The target is a DNA-binding helix-turn-helix protein from Eubacteriales.

Target sequence: MKTIDSKSMGERIRHRREELNISREQLAELLDVSPKFIADIECGIRGVSLKRLVLLSTNLLISTDYILFGDSPSSNHIFLELINTCPDTKKLQLINIIKQIIDSYNF

Starting nanobody, numbered sequentially along the chain: EVQLVESGGGVVQPGGSLRLSCAASGFLISNAVMYWYRQAAGIERELIARILNSGLILYVDSVKGRFTISRDNSENTMYLQMNSLRAEDTGLYYCAAGEYPYGPGLGTFYWGQGTLVTVSS

Predicted starting complex, target first:
Amino acid sequence: MKTIDSKSMGERIRHRREELNISREQLAELLDVSPKFIADIECGIRGVSLKRLVLLSTNLLISTDYILFGDSPSSNHIFLELINTCPDTKKLQLINIIKQIIDSYNF
Amino acid sequence: EVQLVESGGGVVQPGGSLRLSCAASGFLISNAVMYWYRQAAGIERELIARILNSGLILYVDSVKGRFTISRDNSENTMYLQMNSLRAEDTGLYYCAAGEYPYGPGLGTFYWGQGTLVTVSS
């Protein structure tokens, strides 16, 4: 079971913000919070609501999974890349094909 | 190869105007978050304006009402119209582009080379 380390999460947020040259004041404006709120998150003192998690992900160009857990190899990454090559109009058909393969395979 | 090439910088008197261009190649700006940063001498680059792929725009307070960010997706080019220029606007202006990561991890972020803007009498 994955767990959340608020200090490590805060450090990932801070590092990415600095990499993008975004000040705490600017990030606070983007999230409609105070600069102290950002500092508290980055130091691991304050938790992050789901709304704030999505805003951080969007504004810092990092996935929510990375914010919460950091670098973690994931076999699902390969499937997501493949699925995203499929046109949206064909994705239901692709899902049905995948289900047929899974249903025929004995685990 | 991804490239961002800024142009339009120059010398202008206070109160003047300049229009910066950022021509992108190797990706579609319609799929990216586009940024303008500036760097004054001895200071780190600072974000001054941003436009999301949705078209939503943010300006920092120091440039609101004076600068206008825009893009032309058919030319794959972003612009910064700078009006009412002040001496403190002097610096190297960078465009940048970022993509939201499609899977776990960090999105890609690209910097341009910069174009110099000098506001002096």
């Amino acid at each position: 079971m994955k767990t959340i380390d608020s200090k490590s999460m805060g450090e990932r947020i801070r590092h990415r913000r600095e990499e993008l040259n975004i000040s705490r004041e600017q990030l606070a404006e983007l999230l409609d919070v105070s600069p102290k709120f950002i500092a508290d998150i980055e130091c691991g003192i304050r938790g992050v609501s789901l709304k704030r998690l999505v805003l951080l992900s969007t504004n810092l160009l990092i996935s929510t999974d990375y914010i919460l857990f950091g670098d973690s190899p994931s076999s699902n990454h390969i499937f997501l890349e493949l699925i995203n090559t499929c046109p949206d109009t064909k994705k239901l058909q692709l899902i049905n094909i995948i289900k047929q393969i899974i249903d025929s395979y004995n685990f | 190869e991804v490239q961002l090439v800024e142009s339009g910088g120059g010398v202008v008197q206070p109160g003047g105007s300049l229009r910066l261009s950022c021509a992108a190649s190797g990706f579609l700006i319609s799929n990216a978050v586009m940024y303008w940063y500036r760097q004054a001498a001895g200071i780190e680059r600072e974000l001054i304006a941003r436009i999301l792929n949705s078209g939503l725009i943010l300006y920092v307070d120091s440039v609101k009402g004076r600068f206008t960010i825009s893009r032309d997706n058919s030319e794959n080019t972003m612009y910064l119209q700078m009006n009412s220029l002040r001496a403190e606007d002097t610096g190297l202006y960078y465009c940048a582009a970022g993509e939201y990561p499609y899977g776990p991890g960090l999105g890609t972020f690209y910097w341009g080379q910069g174009t110099l803007v000098t506001v002096s009498s």

All structures and effects on binding here are computed predictions, not laboratory measurements.

The binder's Tyr100, in the CDR3 loop, hydrogen-bonds to target Ser57 and rests against Ser57 and Thr58. Is the Y100G variant predicted to bind more strongly or more weakly than the starting design?

Result: More weakly, so the start remains the current lead. The variant cannot be placed reliably on the target, perhaps because glycine makes the loop too flexible.

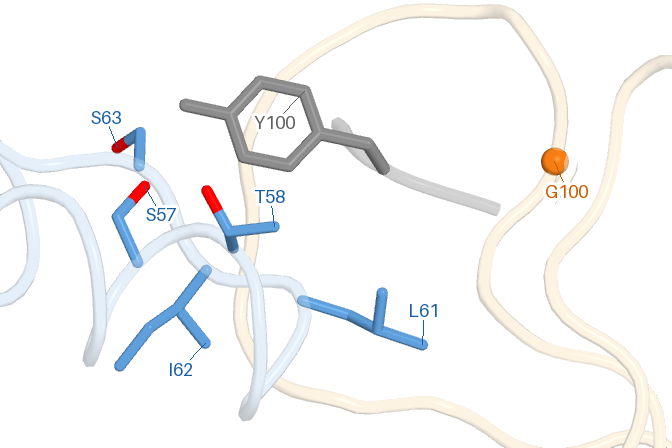
Y100G overlaid on the earlier pose near target Ser57 and Thr58, with the old side chain gray, the new residue orange and the target blue. Dashes in these pictures mark polar contacts in a single prediction; the text counts only contacts that most of the models share.

Binder Tyr35 in CDR1 grazes target Asn59 and Leu61, while Gly103 in CDR3 grazes target Ser63. Is predicted binding lost with Y35L and G103S?

Result: Yes, it declines, and no dependable binding arrangement emerges. Such faint original contacts do not explain the loss, and either mutation could be responsible.

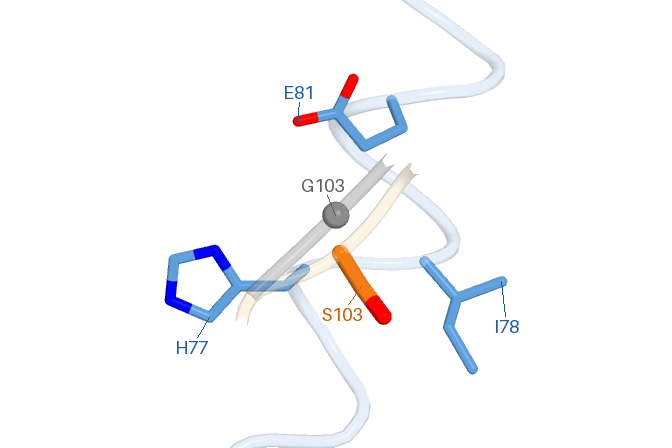
G103S with target His77, Ile78 and Glu81.

Binder Tyr100 lies against target Ser57 and Thr58, and Tyr102 just reaches target Asn84. Would a variant with Y100A and Y102R be expected to bind more tightly or more loosely than the current lead?

Result: Neither; it is predicted to bind about as well and is not kept. Ala100 brushes target Leu61, and Arg102 has no lasting contact. The ring at position 100 seems dispensable, at least alongside Arg102.

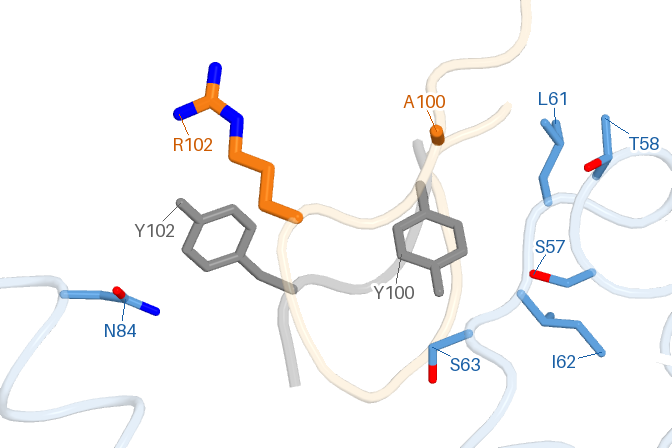
Y100A and Y102R with target Ser57, Thr58, Leu61 and Asn84.

Binder Tyr35 and CDR3's Glu99 both skim target Leu61, and Tyr35 also skims Asn59. If we introduce Y35T and E99M, should we expect the binder to improve?

Result: No, expect no meaningful change; the current lead stays. Thr35 has no stable contact, and Met99 still skims Leu61. The binder shifts, bringing its Val33 against target Leu61 and its Leu47 against Ile22 and Leu30. It gives up packing with target Leu20, a hydrogen bond to Asn21 and a salt bridge to Glu29, so gains and losses may cancel.

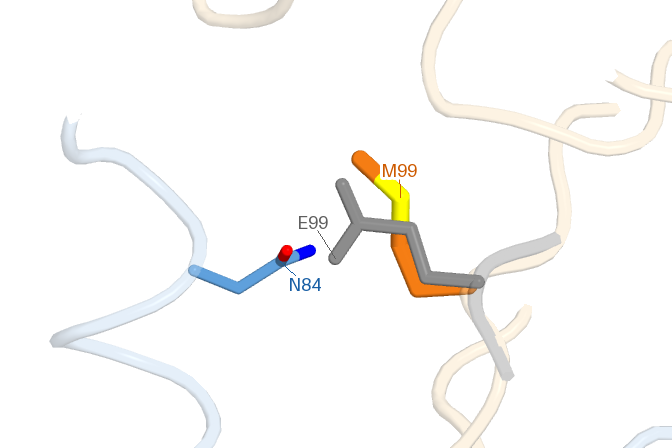
E99M near target Asn84, with the old binder overlaid on the new pose.

In CDR3, Leu106 nestles against target Arg16, Ile62 and Tyr66, and the Gly107 backbone hydrogen-bonds to target Arg16 and Leu61. True or false: L106D with G107S would cost some predicted binding.

Result: True, modelled binding falls, with no credible placement on the target. Aspartate probably suits this largely nonpolar patch poorly, and serine may disturb the backbone bonds, but this variant cannot separate the two effects.

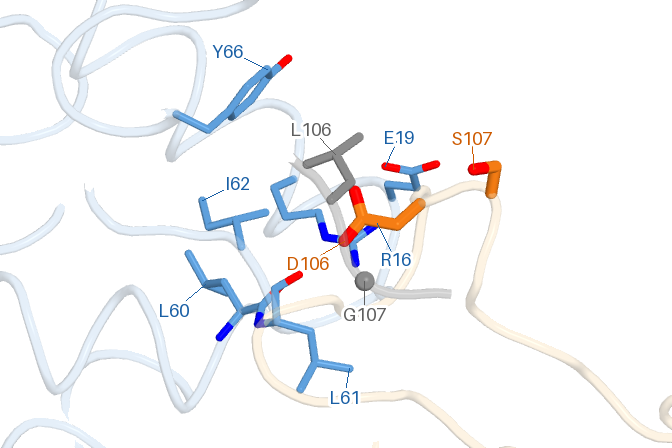
L106D and G107S overlaid on the earlier pose, with target Arg16, Leu61, Ile62 and Tyr66.

Binder Leu28 in CDR1 has no consistent target contact, while Leu58 in CDR2 leans on target Leu30. Could L28T and L58N cost the binder some of its grip?

Result: No, the predicted grip tightens, and this variant becomes the current lead. The binder shifts position, with Asn58 still against Leu30 and Thr28 still without a partner. The contacts offer no clear explanation, and neither mutation can take sole credit.

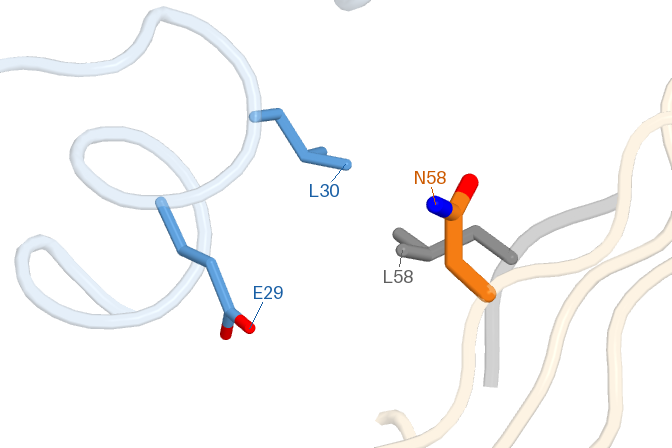
L58N with target Glu29 and Leu30.

Binder Tyr100 still hydrogen-bonds to target Ser57 and touches Thr58. Is the Y100V variant predicted to be a stronger or weaker binder than the current lead?

Result: Weaker. The binder moves, and Val100 only grazes target Leu61. Since alanine is tolerated alongside Y102R, the trouble may be less the missing ring than valine's branching close to the backbone.

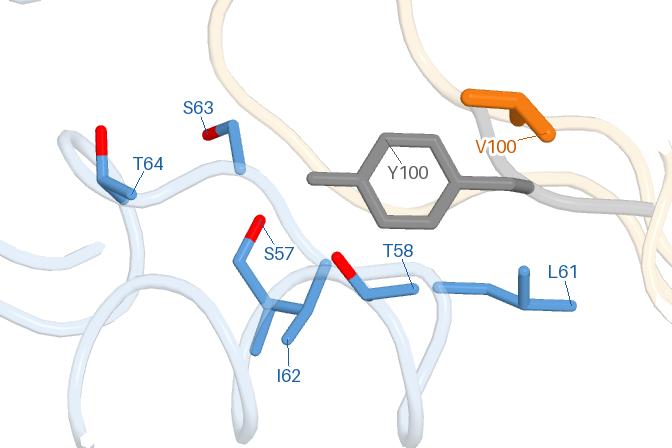
Y100V with target Ser57, Thr58 and Leu61.

The backbone of binder Gly107 hydrogen-bonds to target Arg16 and to the backbone of Leu61. Is predicted binding lost with G107H?

Result: Yes, it declines sharply, leaving the binder's placement uncertain. Backbone pairing draws the chains close, which probably leaves no room for a histidine ring.

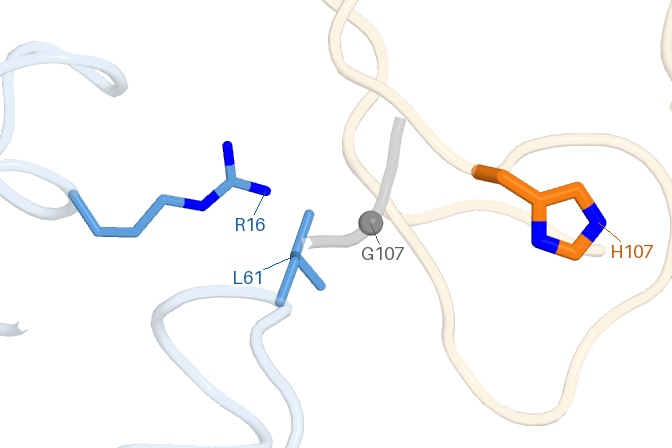
G107H overlaid on the earlier pose, with target Arg16 and Leu61.

Phe109, in the binder's CDR3, sits against target Leu20. Would you expect the F109K variant to bind more tightly or more loosely than the current lead?

Result: Far more loosely, in the prediction, and no reliable complex emerges. A charged, flexible lysine is probably a poor substitute for an aromatic ring covering a hydrophobic leucine.

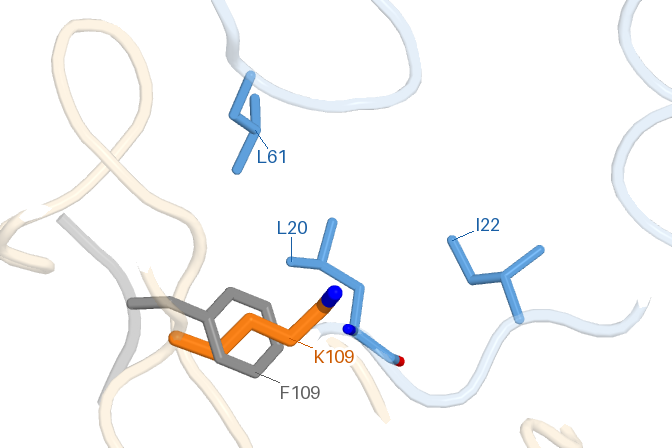
F109K overlaid on the earlier pose, with target Leu20, Ile22 and Leu61.

Gly105 in CDR3 uses its backbone to hydrogen-bond with target Ser63, including that residue's backbone. If we introduce G105F, should we expect the binder to improve?

Result: No, expect a steep decline, with no convincing bound arrangement. Phenylalanine may crowd the target or disfavor a backbone shape that glycine adopts easily.

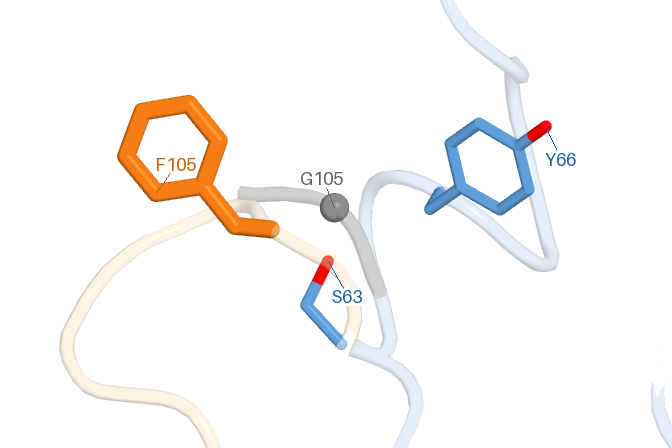
G105F overlaid on the earlier pose, with target Ser63 and Tyr66.

Pro104 in CDR3 makes only glancing contact with target Ser63 and Asp65. True or false: P104T would cost the binder some predicted binding.

Result: False; it gains predicted binding and becomes the current lead. Thr104 hydrogen-bonds to Ser63, while binder Tyr100 leaves target Ser57 for Leu61. Unlike proline, threonine can donate hydrogen bonds, which plausibly suits this polar spot.

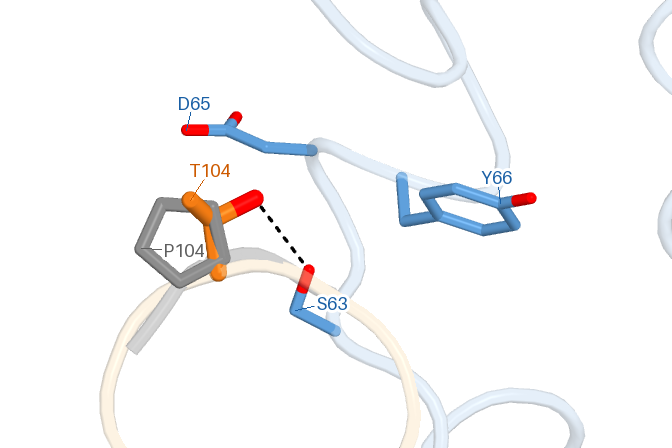
P104T with target Ser63, Asp65 and Tyr66.

Leu52, in the binder's CDR2, makes no sustained contact with the target. Could L52T cost the binder some of its grip?

Result: No, the modelled grip tightens, and the mutation joins the current lead. Thr52 has no sustained contact either, so the contacts do not explain the gain. An indirect effect on CDR2's shape is possible.

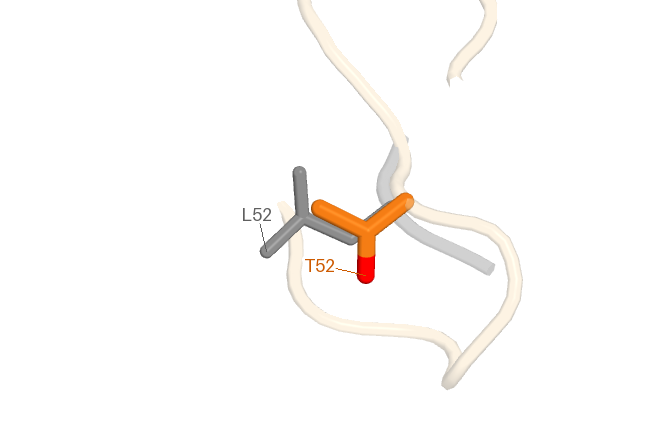
L52T, with no target residue near enough to draw.

Arg50 in CDR2 lies along target Leu30 and hydrogen-bonds to Asn59. Is the R50F variant predicted to be a stronger or weaker binder than the current lead?

Result: Much weaker. Phe50 keeps the Leu30 contact but cannot make the hydrogen bond. Binder Asn58 also parts from Leu30, although Phe109 gains contact with target Leu61. Arginine's polar tip seems to supply something that packing alone cannot.

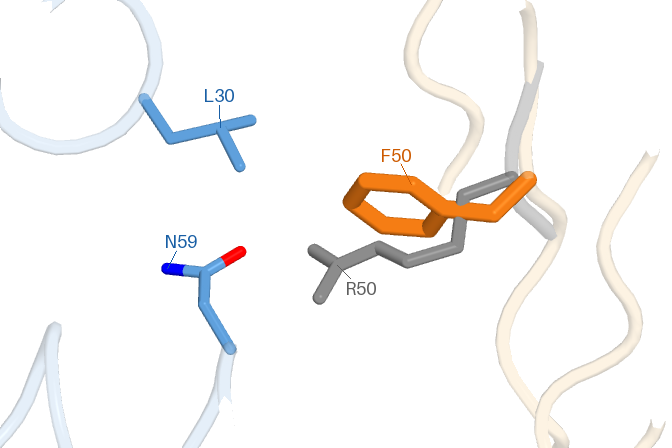
R50F near target Leu30 and Asn59, with the old binder overlaid on the new pose.

Binder Arg50 engages target Leu30 and Asn59, whereas its CDR2 neighbor Asn53 has no regular partner on the target. Is predicted binding lost with R50S and N53F?

Result: Yes, it declines greatly. Ser50 scarcely reaches either residue. Phe53 meets target Thr58, binder Val33 meets Leu61, and binder Tyr35 hydrogen-bonds to the Asn59 backbone, yet these do not compensate. Given R50F, losing arginine is the likely cause, though N53F may contribute.

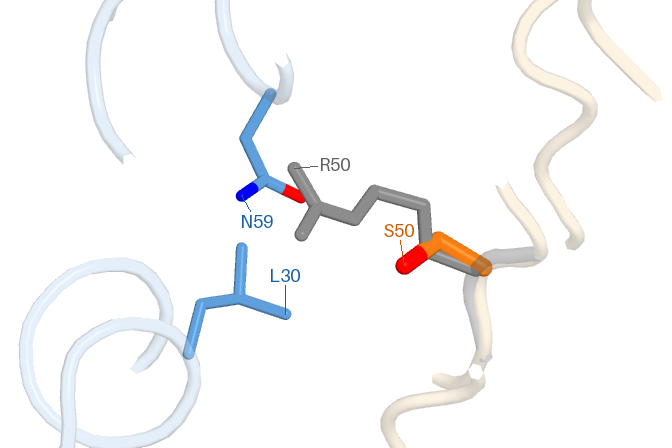
R50S near target Leu30 and Asn59, with the old binder overlaid on the new pose.

Binder Asn58 rests on target Leu30. Can you tell whether the N58V variant is predicted to bind more tightly or more loosely than the current lead?

Result: More loosely. Val58 still meets Leu30, but binder Arg50 loses its contact there, and binder Leu47 loses target Ile22. Valine may unsettle its neighbors; a more hydrophobic side chain is not automatically better beside a leucine.

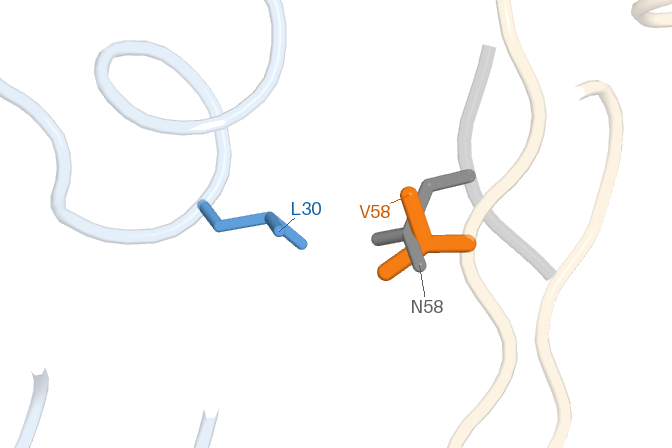
N58V with target Leu30.

Binder Tyr100 now sits against target Thr58 and Leu61. If we introduce Y100G in this setting, should we expect the binder to improve?

Result: No, expect a large decline, with no trustworthy placement. Glycine removes that packing and, as before, may leave CDR3 too mobile.

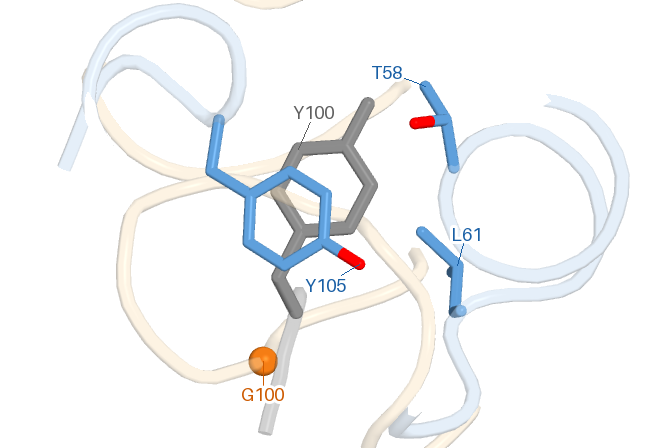
Y100G overlaid on the earlier pose, with target Thr58, Leu61 and Tyr105.

In the current lead's CDR3, Thr104 rests against target Asp65, and Thr108 lightly brushes target Arg16 and Leu61. True or false: T104G with T108I would cost some predicted binding.

Result: True, predicted binding drops. Gly104 only skims target Ser63 and Asn76, and Ile108 holds no contact. Losing Thr104 is a plausible cause given the P104T result, but T108I may share responsibility.

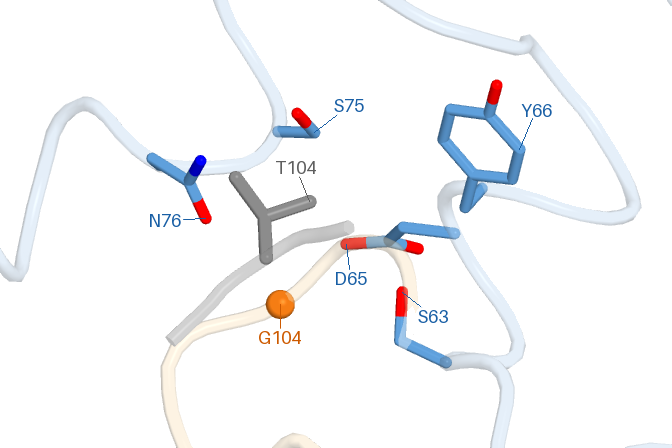
T104G with target Ser63, Asp65 and Asn76.

The best design overall carries L28T, L52T, L58N and P104T. It is predicted to bind far better than the start, with moderate confidence in its modelled interface.

Its sequence: EVQLVESGGGVVQPGGSLRLSCAASGFTISNAVMYWYRQAAGIERELIARITNSGLINYVDSVKGRFTISRDNSENTMYLQMNSLRAEDTGLYYCAAGEYPYGTGLGTFYWGQGTLVTVSS

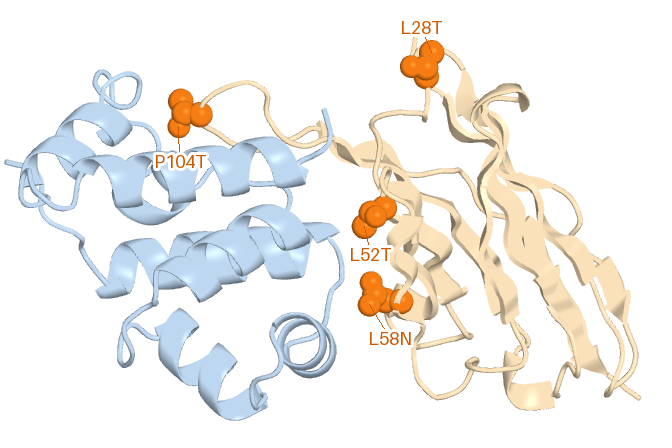
The final complex, with the target pale blue, the binder pale orange and the side chains that differ from the start as orange spheres.

Against this target, the predictions favor a CDR3 whose backbone pairs with target Leu61 and Ser63, with glycine rather than a bulky residue at binder positions 105 and 107. They favor hydrophobic side chains nearby: Phe109 on target Leu20 and, on less direct evidence, Leu106 against target Arg16, Ile62 and Tyr66. Variants placing a charge at either position fare worse. Binder position 104 does better with threonine than proline beside target Ser63 and Asp65. Position 100 accepts tyrosine, or alanine alongside Arg102, while glycine and valine are best avoided.

In CDR2, the predictions favor the long, polar Arg50, which reaches both target Leu30 and Asn59. They also favor Thr52 over leucine, Asn58 over valine, and the Thr28 and Asn58 pair over two leucines, for less clear reasons. The binder's framework residues Tyr37, Arg45, Leu47 and Lys64 add hydrogen bonds and a salt bridge along target Leu20 to Glu29, though no variant tests them.